Design review of a minibinder against a Bacillaceae cupin

The binder covered a patch of beta strands and neighbouring loops on a cupin domain-containing protein from Bacillaceae. Leucine, valine and isoleucine side chains made up much of this surface, with polar and charged groups around them. The 66-residue binder met it mainly through its first helix and first strand.

Target sequence: MYYVPNSYSYHPHNTVPIYRQSVYSTQNYSFFQPMNRQVPVALTDYGGQPFVVNIHQATLRNDTYRTALWTGSQFQITLMSLNKGEDIGLQMFPDIDVFLHVSQGKGLVQMGKDQNHIDFVRKIDPQTAIIVPAGMWNNIVNVGDGPLKLYSIYAPPNHPIGTIYATKEQAYTADGHG

Starting binder sequence: PYKKLNAYQKLLELAKIVHKYDKAGLDFDMGYEGGILTVVALTPMTDKQKRLFPEMFREFMEVLRA

Co-folded model of the target and the binder:
């Protein structure tokens, strides 16, 4: 049994038809219901499979310190949320380029050729790209009153496939990363 | 005055200064590169803000020089 909403009437909420059938099936059905067509993508590691996502919305929805979203052979995408005053930790990856993009909040990024000197500091805010070449010491700290939300790309991958760290402390304990 | 600070400590101290003056209502950008600190007002300043801006600049310099 299917139900088709009156398409001529005023709809305070958008409703959409849902048509589903396997190419291997002789049975189909259609129905209309008030469904949120923007069902949020589950925040889990999709591995190296083909994947399409609104990365801005996925980043905003993430409340964990780090969640791996996609891990392939050439690069890895992670989502991050930093609490007030929290930093990622001063670190250097000798063979990994890192791209980060700010989706929400305010921060400072530092970069330098060694762990004892700051060569570079910038304020970062939404729509800012941060590019850390291999061998560069770097850190990012949240300077705002709300969460600093970013997504990152590690080329090649850095974190274990399926990584989810709810807190920075968990990341330090499990990953050896500060 | 600060004791000698490493790069990690400097970032955290700079972050505290940014937060402090953001809460004081200053609308600014800052950057450090090549040994040069630049701080820019992003909107016109009130008289109170004009008096705070040099204080903020000095606080940043103290950390960077430490």
């Amino acid at each position: 049994m299917y139900y088709v909403p009156n398409s001529y009437s005023y709809h305070p909420h958008n409703t959409v038809p849902i048509y589903r059938q396997s190419v291997y099936s002789t049975q189909n059905y259609s129905f209309f219901q008030p469904m949120n067509r923007q069902v949020p993508v589950a925040l889990t590691d999709y591995g190296g499979q083909p994947f399409v996502v609104n990365i801005h919305q996925a980043t905003l929805r993430n409340d964990t310190y780090r969640t791996a979203l996609w891990t392939g052979s050439q690069f890895q995408i992670t989502l991050m949320s930093l609490n007030k005053g929290e930093d990622i930790g001063l670190q250097m990856f000798p063979d990994i380029d890192v791209f980060l993009h700010v989706s929400q909040g305010k921060g400072l990024v530092q970069m330098g050729k060694d762990q004892n000197h700051i060569d570079f500091v910038r304020k970062i805010d939404p729509q800012t790209a941060i590019i850390v070449p291999a061998g560069m010491w770097n850190n990012i700290v949240n300077v705002g009153d709300g969460p600093l939300k970013l997504y990152s790309i590690y080329a090649p991958p850095n974190h274990p496939i399926g990584t989810i760290y709810a807190t920075k402390e968990q990341a330090y304990t499990a990953d050896g990363h500060g | 005055p600060y004791k000698k600070l490493n790069a990690y400590q400097k970032l955290l101290e700079l972050a505290k200064i940014v937060h402090k003056y953001d809460k004081a209502g200053l609308d600014f950008d800052m950057g450090y590169e090549g040994g040069i600190l630049t701080v820019v007002a992003l909107t016109p300043m009130t008289d109170k803000q004009k008096r705070l801006f040099p204080e903020m600049f000095r606080e940043f310099m103290e950390v960077l020089r430490a």

Every structure and outcome described here was computed, and none was tested in the laboratory. Each candidate was made by changing binder residues in the working design, the best one up to that point, and was compared with it.

The first candidate, L12Y+K23N+M30V, was predicted to be damaging. The binder's L12 had rested against target D87, and its M30 against target V121 and K123. The tyrosine found no steady partner, the shorter valine only grazed the target strand, and N23 gave up a faint contact with target D145. The hydrogen bond from binder H19 to the target's V143 backbone also disappeared. Lost packing was a plausible cause, though no single change could be blamed.

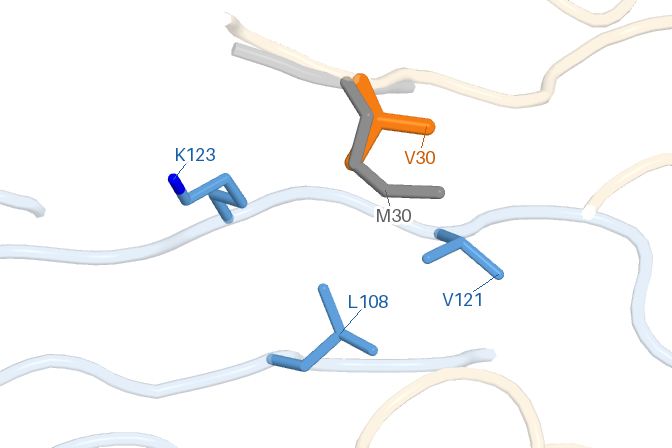
M30V beside target L108, V121 and K123, with the old side chain in gray, the new one in orange and target residues in blue. These views use one predicted model apiece and draw its polar contacts as dashes; only those that persist from model to model count as bonds in the text.

K10I+L14N+M30N was predicted to be severely damaging, and the binder could no longer be placed reliably. The original side chains had together covered target I118, V121 and K123. Two short, polar asparagines probably suited that largely nonpolar stretch poorly.

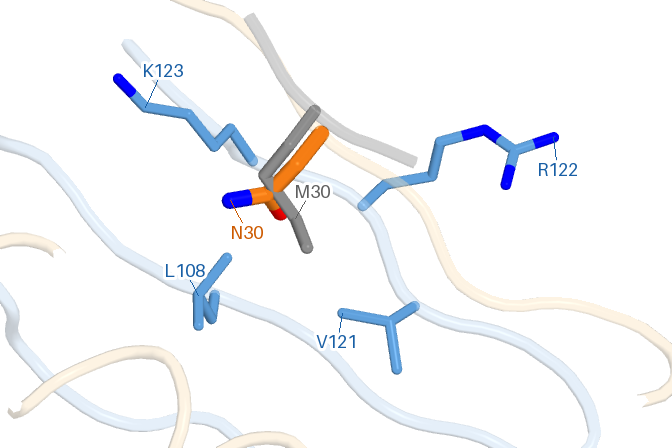
M30N, laid onto the earlier design's pose, near target L108, V121, R122 and K123.

For Y8H+L11N+M30V, the predicted effect was damaging. Binder H8 kept the tyrosine's hydrogen bond to target D87, and V30 made a backbone hydrogen bond with target K123. N11 formed hydrogen bonds to target Q110 and N139 but surrendered the leucine's packing on L108, N139 and V141. The added polar bonds apparently did not repay the loss of nonpolar contact.

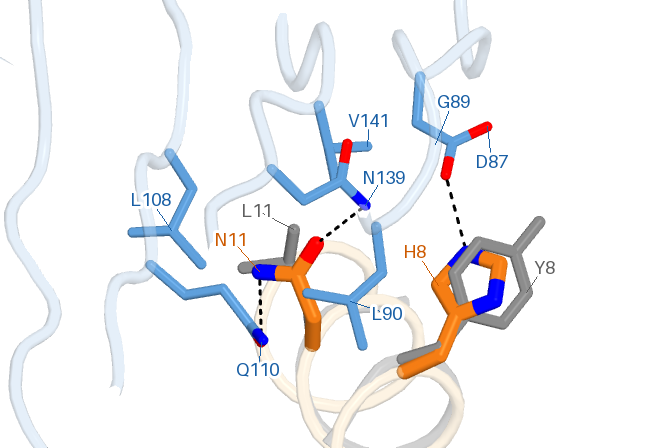
L11N and Y8H among target D87, L90, L108, Q110, N139 and V141.

A7T+D22L+M30Y was predicted to be highly damaging and left no dependable model of the complex. The binder's small A7 had sat against target N116 and H117, while its D22 formed a salt bridge with target K123. Leucine could not supply that charge, although added bulk at positions 7 and 30 may also have mattered.

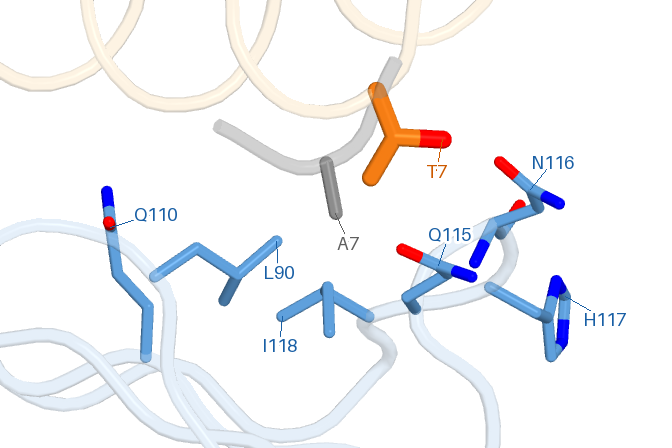
A7T near target Q110, N116, H117 and I118.

The prediction for A7I+F28Y+E33L was also severely damaging, with the binder's placement uncertain. Isoleucine enlarged the side chain beside the target's N116 loop, and leucine removed the charge that had paired with target R122. Binder F28 had contributed a backbone hydrogen bond with target K123. The three effects could not be separated.

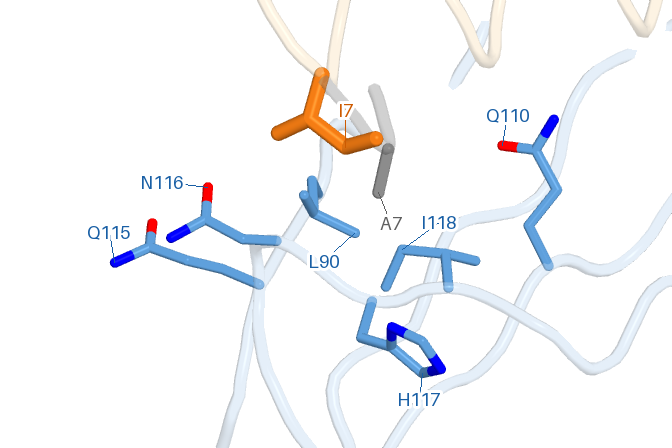
A7I beside target Q110, N116, H117 and I118.

E33F alone was predicted to be very damaging, again without a trustworthy arrangement of the two chains. The glutamate had lain against target F120 and formed a salt bridge with R122. An aromatic ring might seem a good neighbour for F120, but the result suggested that this site favored an acidic, less bulky side chain.

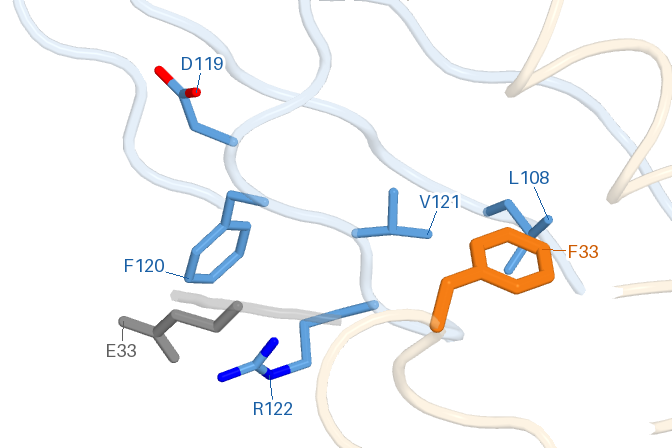
E33F, laid onto the earlier design's pose, near target D119, F120, V121 and R122.

K23Y was predicted to be tolerated, with essentially no net effect, so the starting sequence remained the working design. The lysine had only brushed target D145, and the tyrosine held no lasting contact, as might be expected at a peripheral position.

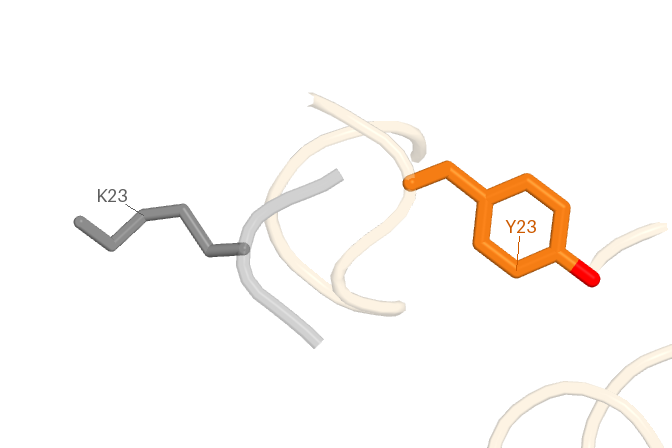
K23Y, with the old binder laid onto the new pose and no target residue close enough to draw.

Y8R was predicted to be advantageous and entered the working design. The tyrosine's hydrogen bond to target D87 gave way to a salt bridge, and binder L12 gained contact with target V141. Pairing opposite charges probably outweighed the cost of bringing arginine near the target's positively charged K168.

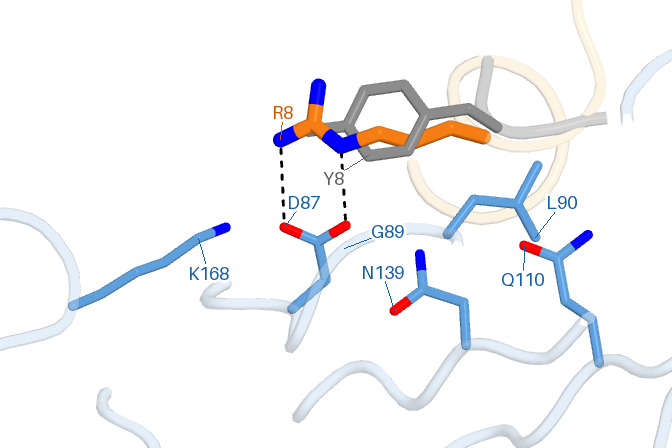
Y8R among target D87, L90, Q110, N139 and K168.

L11T+H19K+Y32Q was predicted to be severely damaging, and no credible complex emerged. Binder L11 had filled the patch around target L108 and V141, H19 had bonded to the target's V143 backbone, and Y32 had covered target I118 and V121 while pairing with that strand. Replacing two large packing residues with smaller polar ones may have undermined the helix and strand contacts at once.

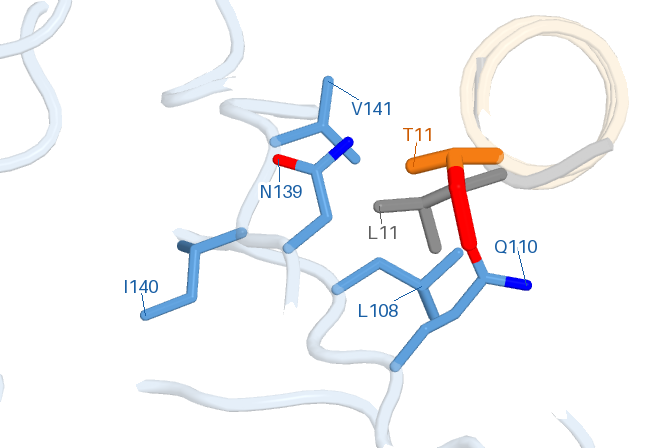
L11T facing target L108, Q110, N139, I140 and V141.

With L11F+D22E+P54E, the predicted effect was advantageous, and all three changes were carried forward. F11 retained the leucine's contacts with target L108, Q110, N139, I140 and V141 and also reached V109. E22 preserved the salt bridge to target K123, while E54 had no steady contact. Fuller coverage by the ring was a reasonable explanation, but L11F was never tried alone.

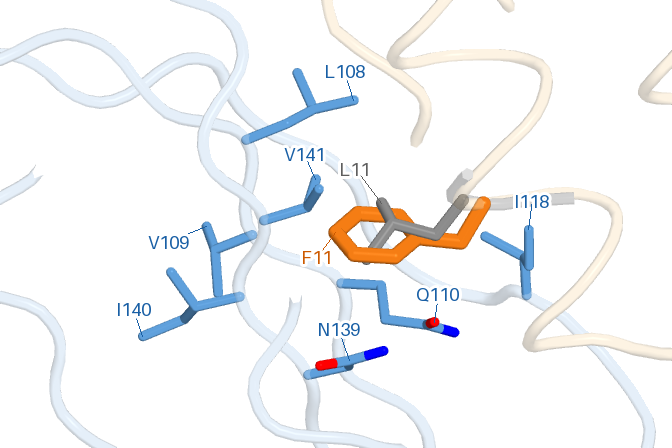
L11F against target L108, V109, Q110, N139, I140 and V141.

Q9E+T38R+V40T was predicted to be advantageous and became the working design. None of the original residues had engaged the target consistently. Afterwards, on the binder's second strand, R38 just reached target V4 and T40 skimmed target S7 and S9, while binder E9 remained unpaired. Such faint contacts did not explain the gain.

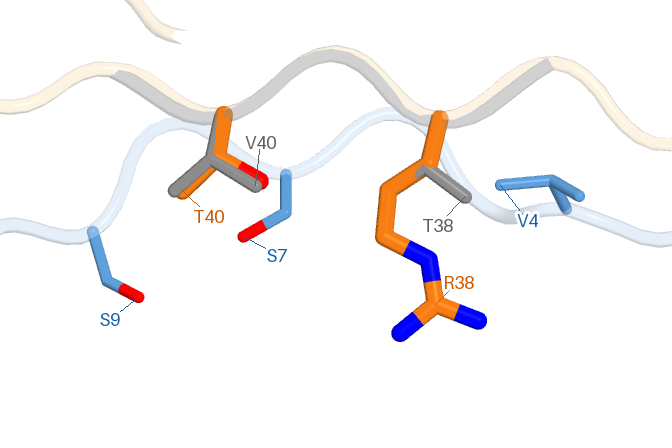
V40T and T38R near target V4, S7 and S9, with the old binder laid onto the new pose.

A7L was predicted to be damaging. Where alanine had touched target N116 and H117, leucine lay against I118, D119 and V121 and added backbone hydrogen bonds. However, the binder shifted, its R8 lost the salt bridge to target D87, and its Y32 left target I118. The larger side chain seemed to fit only by displacing other useful contacts.

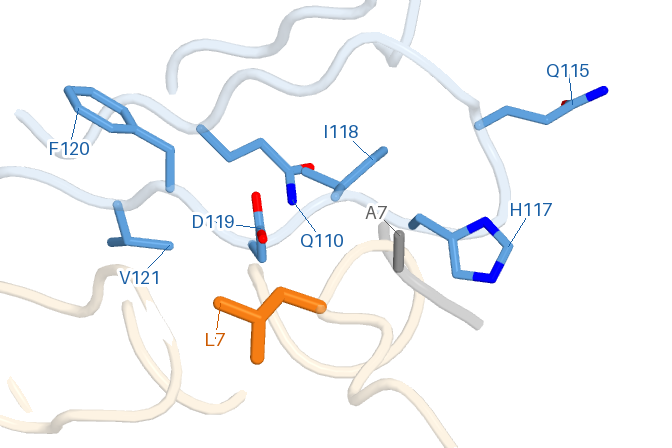
A7L among target Q110, H117, I118, D119 and V121.

The prediction for L12K+L37F+T40R was damaging. Binder L12 had packed against target D87 and V141, but lysine held neither, despite the opposite charge on D87. The salt bridge from binder R8 vanished too, and neither F37 nor R40 engaged the target. Together with the earlier L12Y candidate, this hinted at a preference for leucine, though neither replacement was isolated.

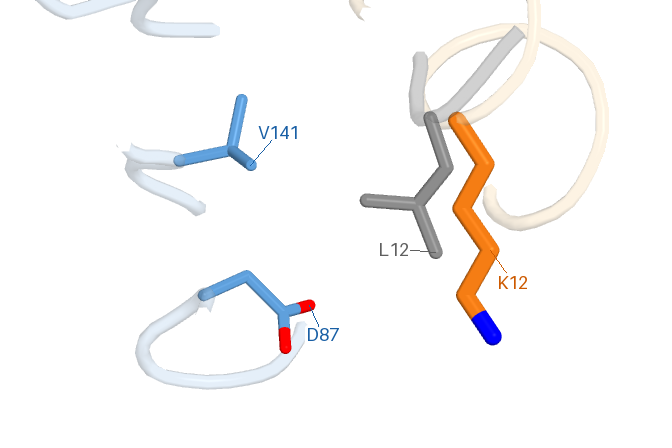
L12K beside target D87 and V141.

A15G+K48E+F57Y was predicted to be tolerated, a neutral result that left the working design unchanged. Glycine traded the alanine's packing on target V141 for glancing contacts with L108 and V143. Binder positions 48 and 57, in the second helix, had no steady target partner before or after.

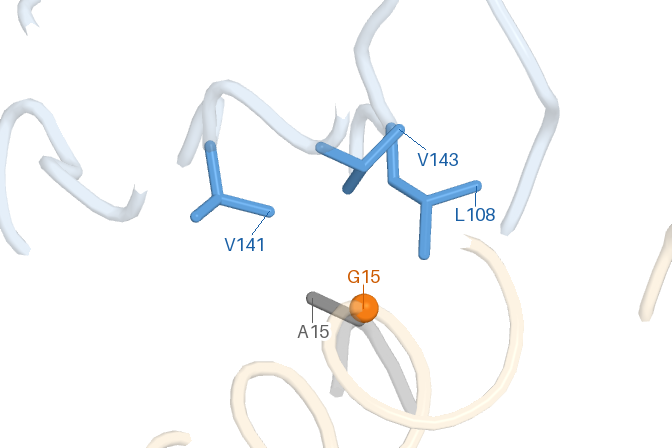
A15G facing target L108, V141 and V143.

F11Y, which added only a hydroxyl group, was predicted to be damaging. The tyrosine formed hydrogen bonds to the target backbone at L108, N139, I140 and V141 but lost packing on V109 and I140. As with asparagine at this position, new hydrogen bonds accompanied a poorer result, suggesting that burying a polar group here cost more than it returned.

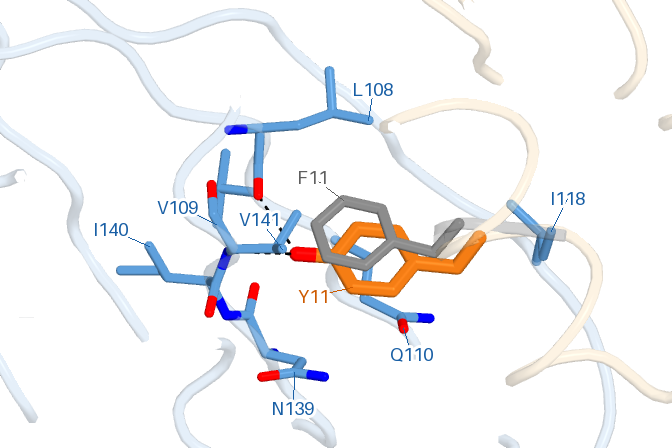
F11Y against target L108, V109, Q110, N139, I140 and V141.

A15T+I36S+L37F was predicted to be strongly damaging. Threonine extended the alanine's contact with target V141 to L108 and V143, yet binder R8 and L12 both lost their hold on target D87. The branched side chain may have nudged the helix. Positions 36 and 37 made no steady target contact, but changing them could have disturbed the binder's own fold.

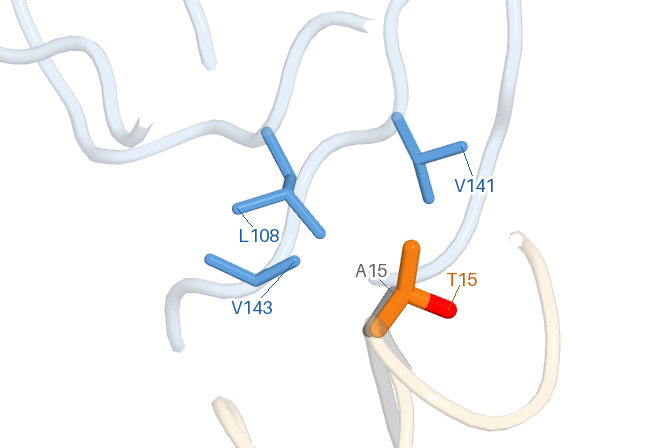
A15T facing target L108, V141 and V143.

For E33K+R38F+T43I, the predicted outcome was damaging. K33 still lay against target F120 but lost the glutamate's salt bridge to R122. F38 dropped the light contact with target V4, and position 43 stayed uninvolved. Charge reversal was the likeliest cause, consistent with the other replacements of binder E33.

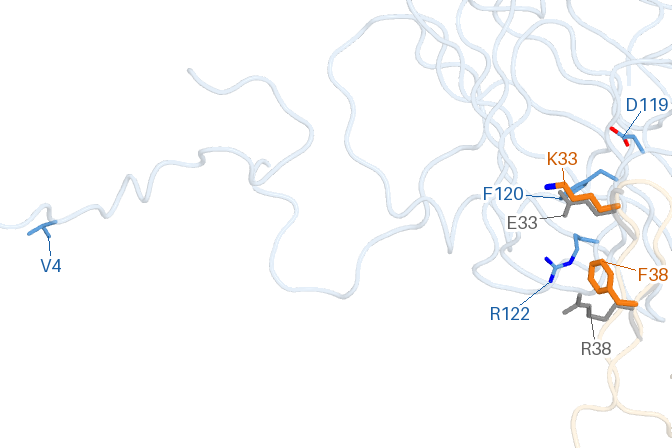
E33K and R38F with target V4, D119, F120 and R122.

The best design overall carried Y8R+Q9E+L11F+D22E+T38R+V40T+P54E. Together these changes were predicted to be highly advantageous over the start, and the interface was modelled with confidence.

Final binder sequence: PYKKLNAREKFLELAKIVHKYEKAGLDFDMGYEGGILRVTALTPMTDKQKRLFEEMFREFMEVLRA

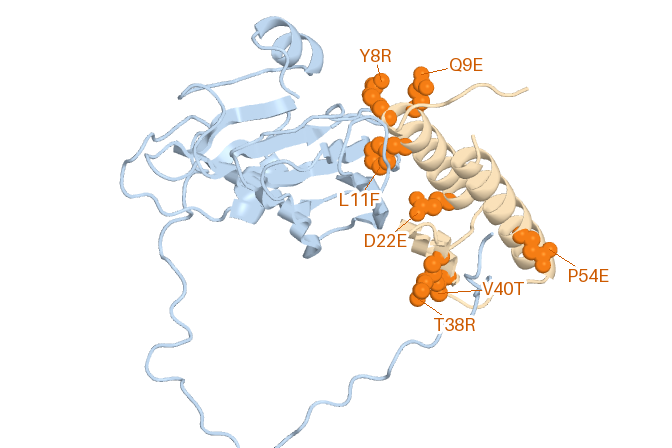
The whole final complex, with the target in pale blue, the binder in pale orange and side chains that differ from the start as orange spheres.

On the binder's first helix, the predictions favored a large nonpolar residue at position 11, phenylalanine in the best design, over the target patch around L108 and V141. They also favored arginine at 8 for target D87, leucine at 12, and small residues at 7 and 15. The best design kept H19 bonded to the target's V143 backbone and an acid at 22 paired with target K106 and K123. Binder K23 ended in a salt bridge with target D145, although tyrosine had been tolerated there earlier.

Along the binder's first strand, the predictions favored retaining M30 against target K123, Y32 over target I118 and V121, and especially glutamate at 33 opposite target R122. Support for positions 12, 19, 22, 30 and 32, like that for 15, came only from combined changes. The results argued against polar groups at 11, extra bulk at 7 or 15, loss of the acid at 33, and new contacts gained at the expense of the salt bridge to target D87.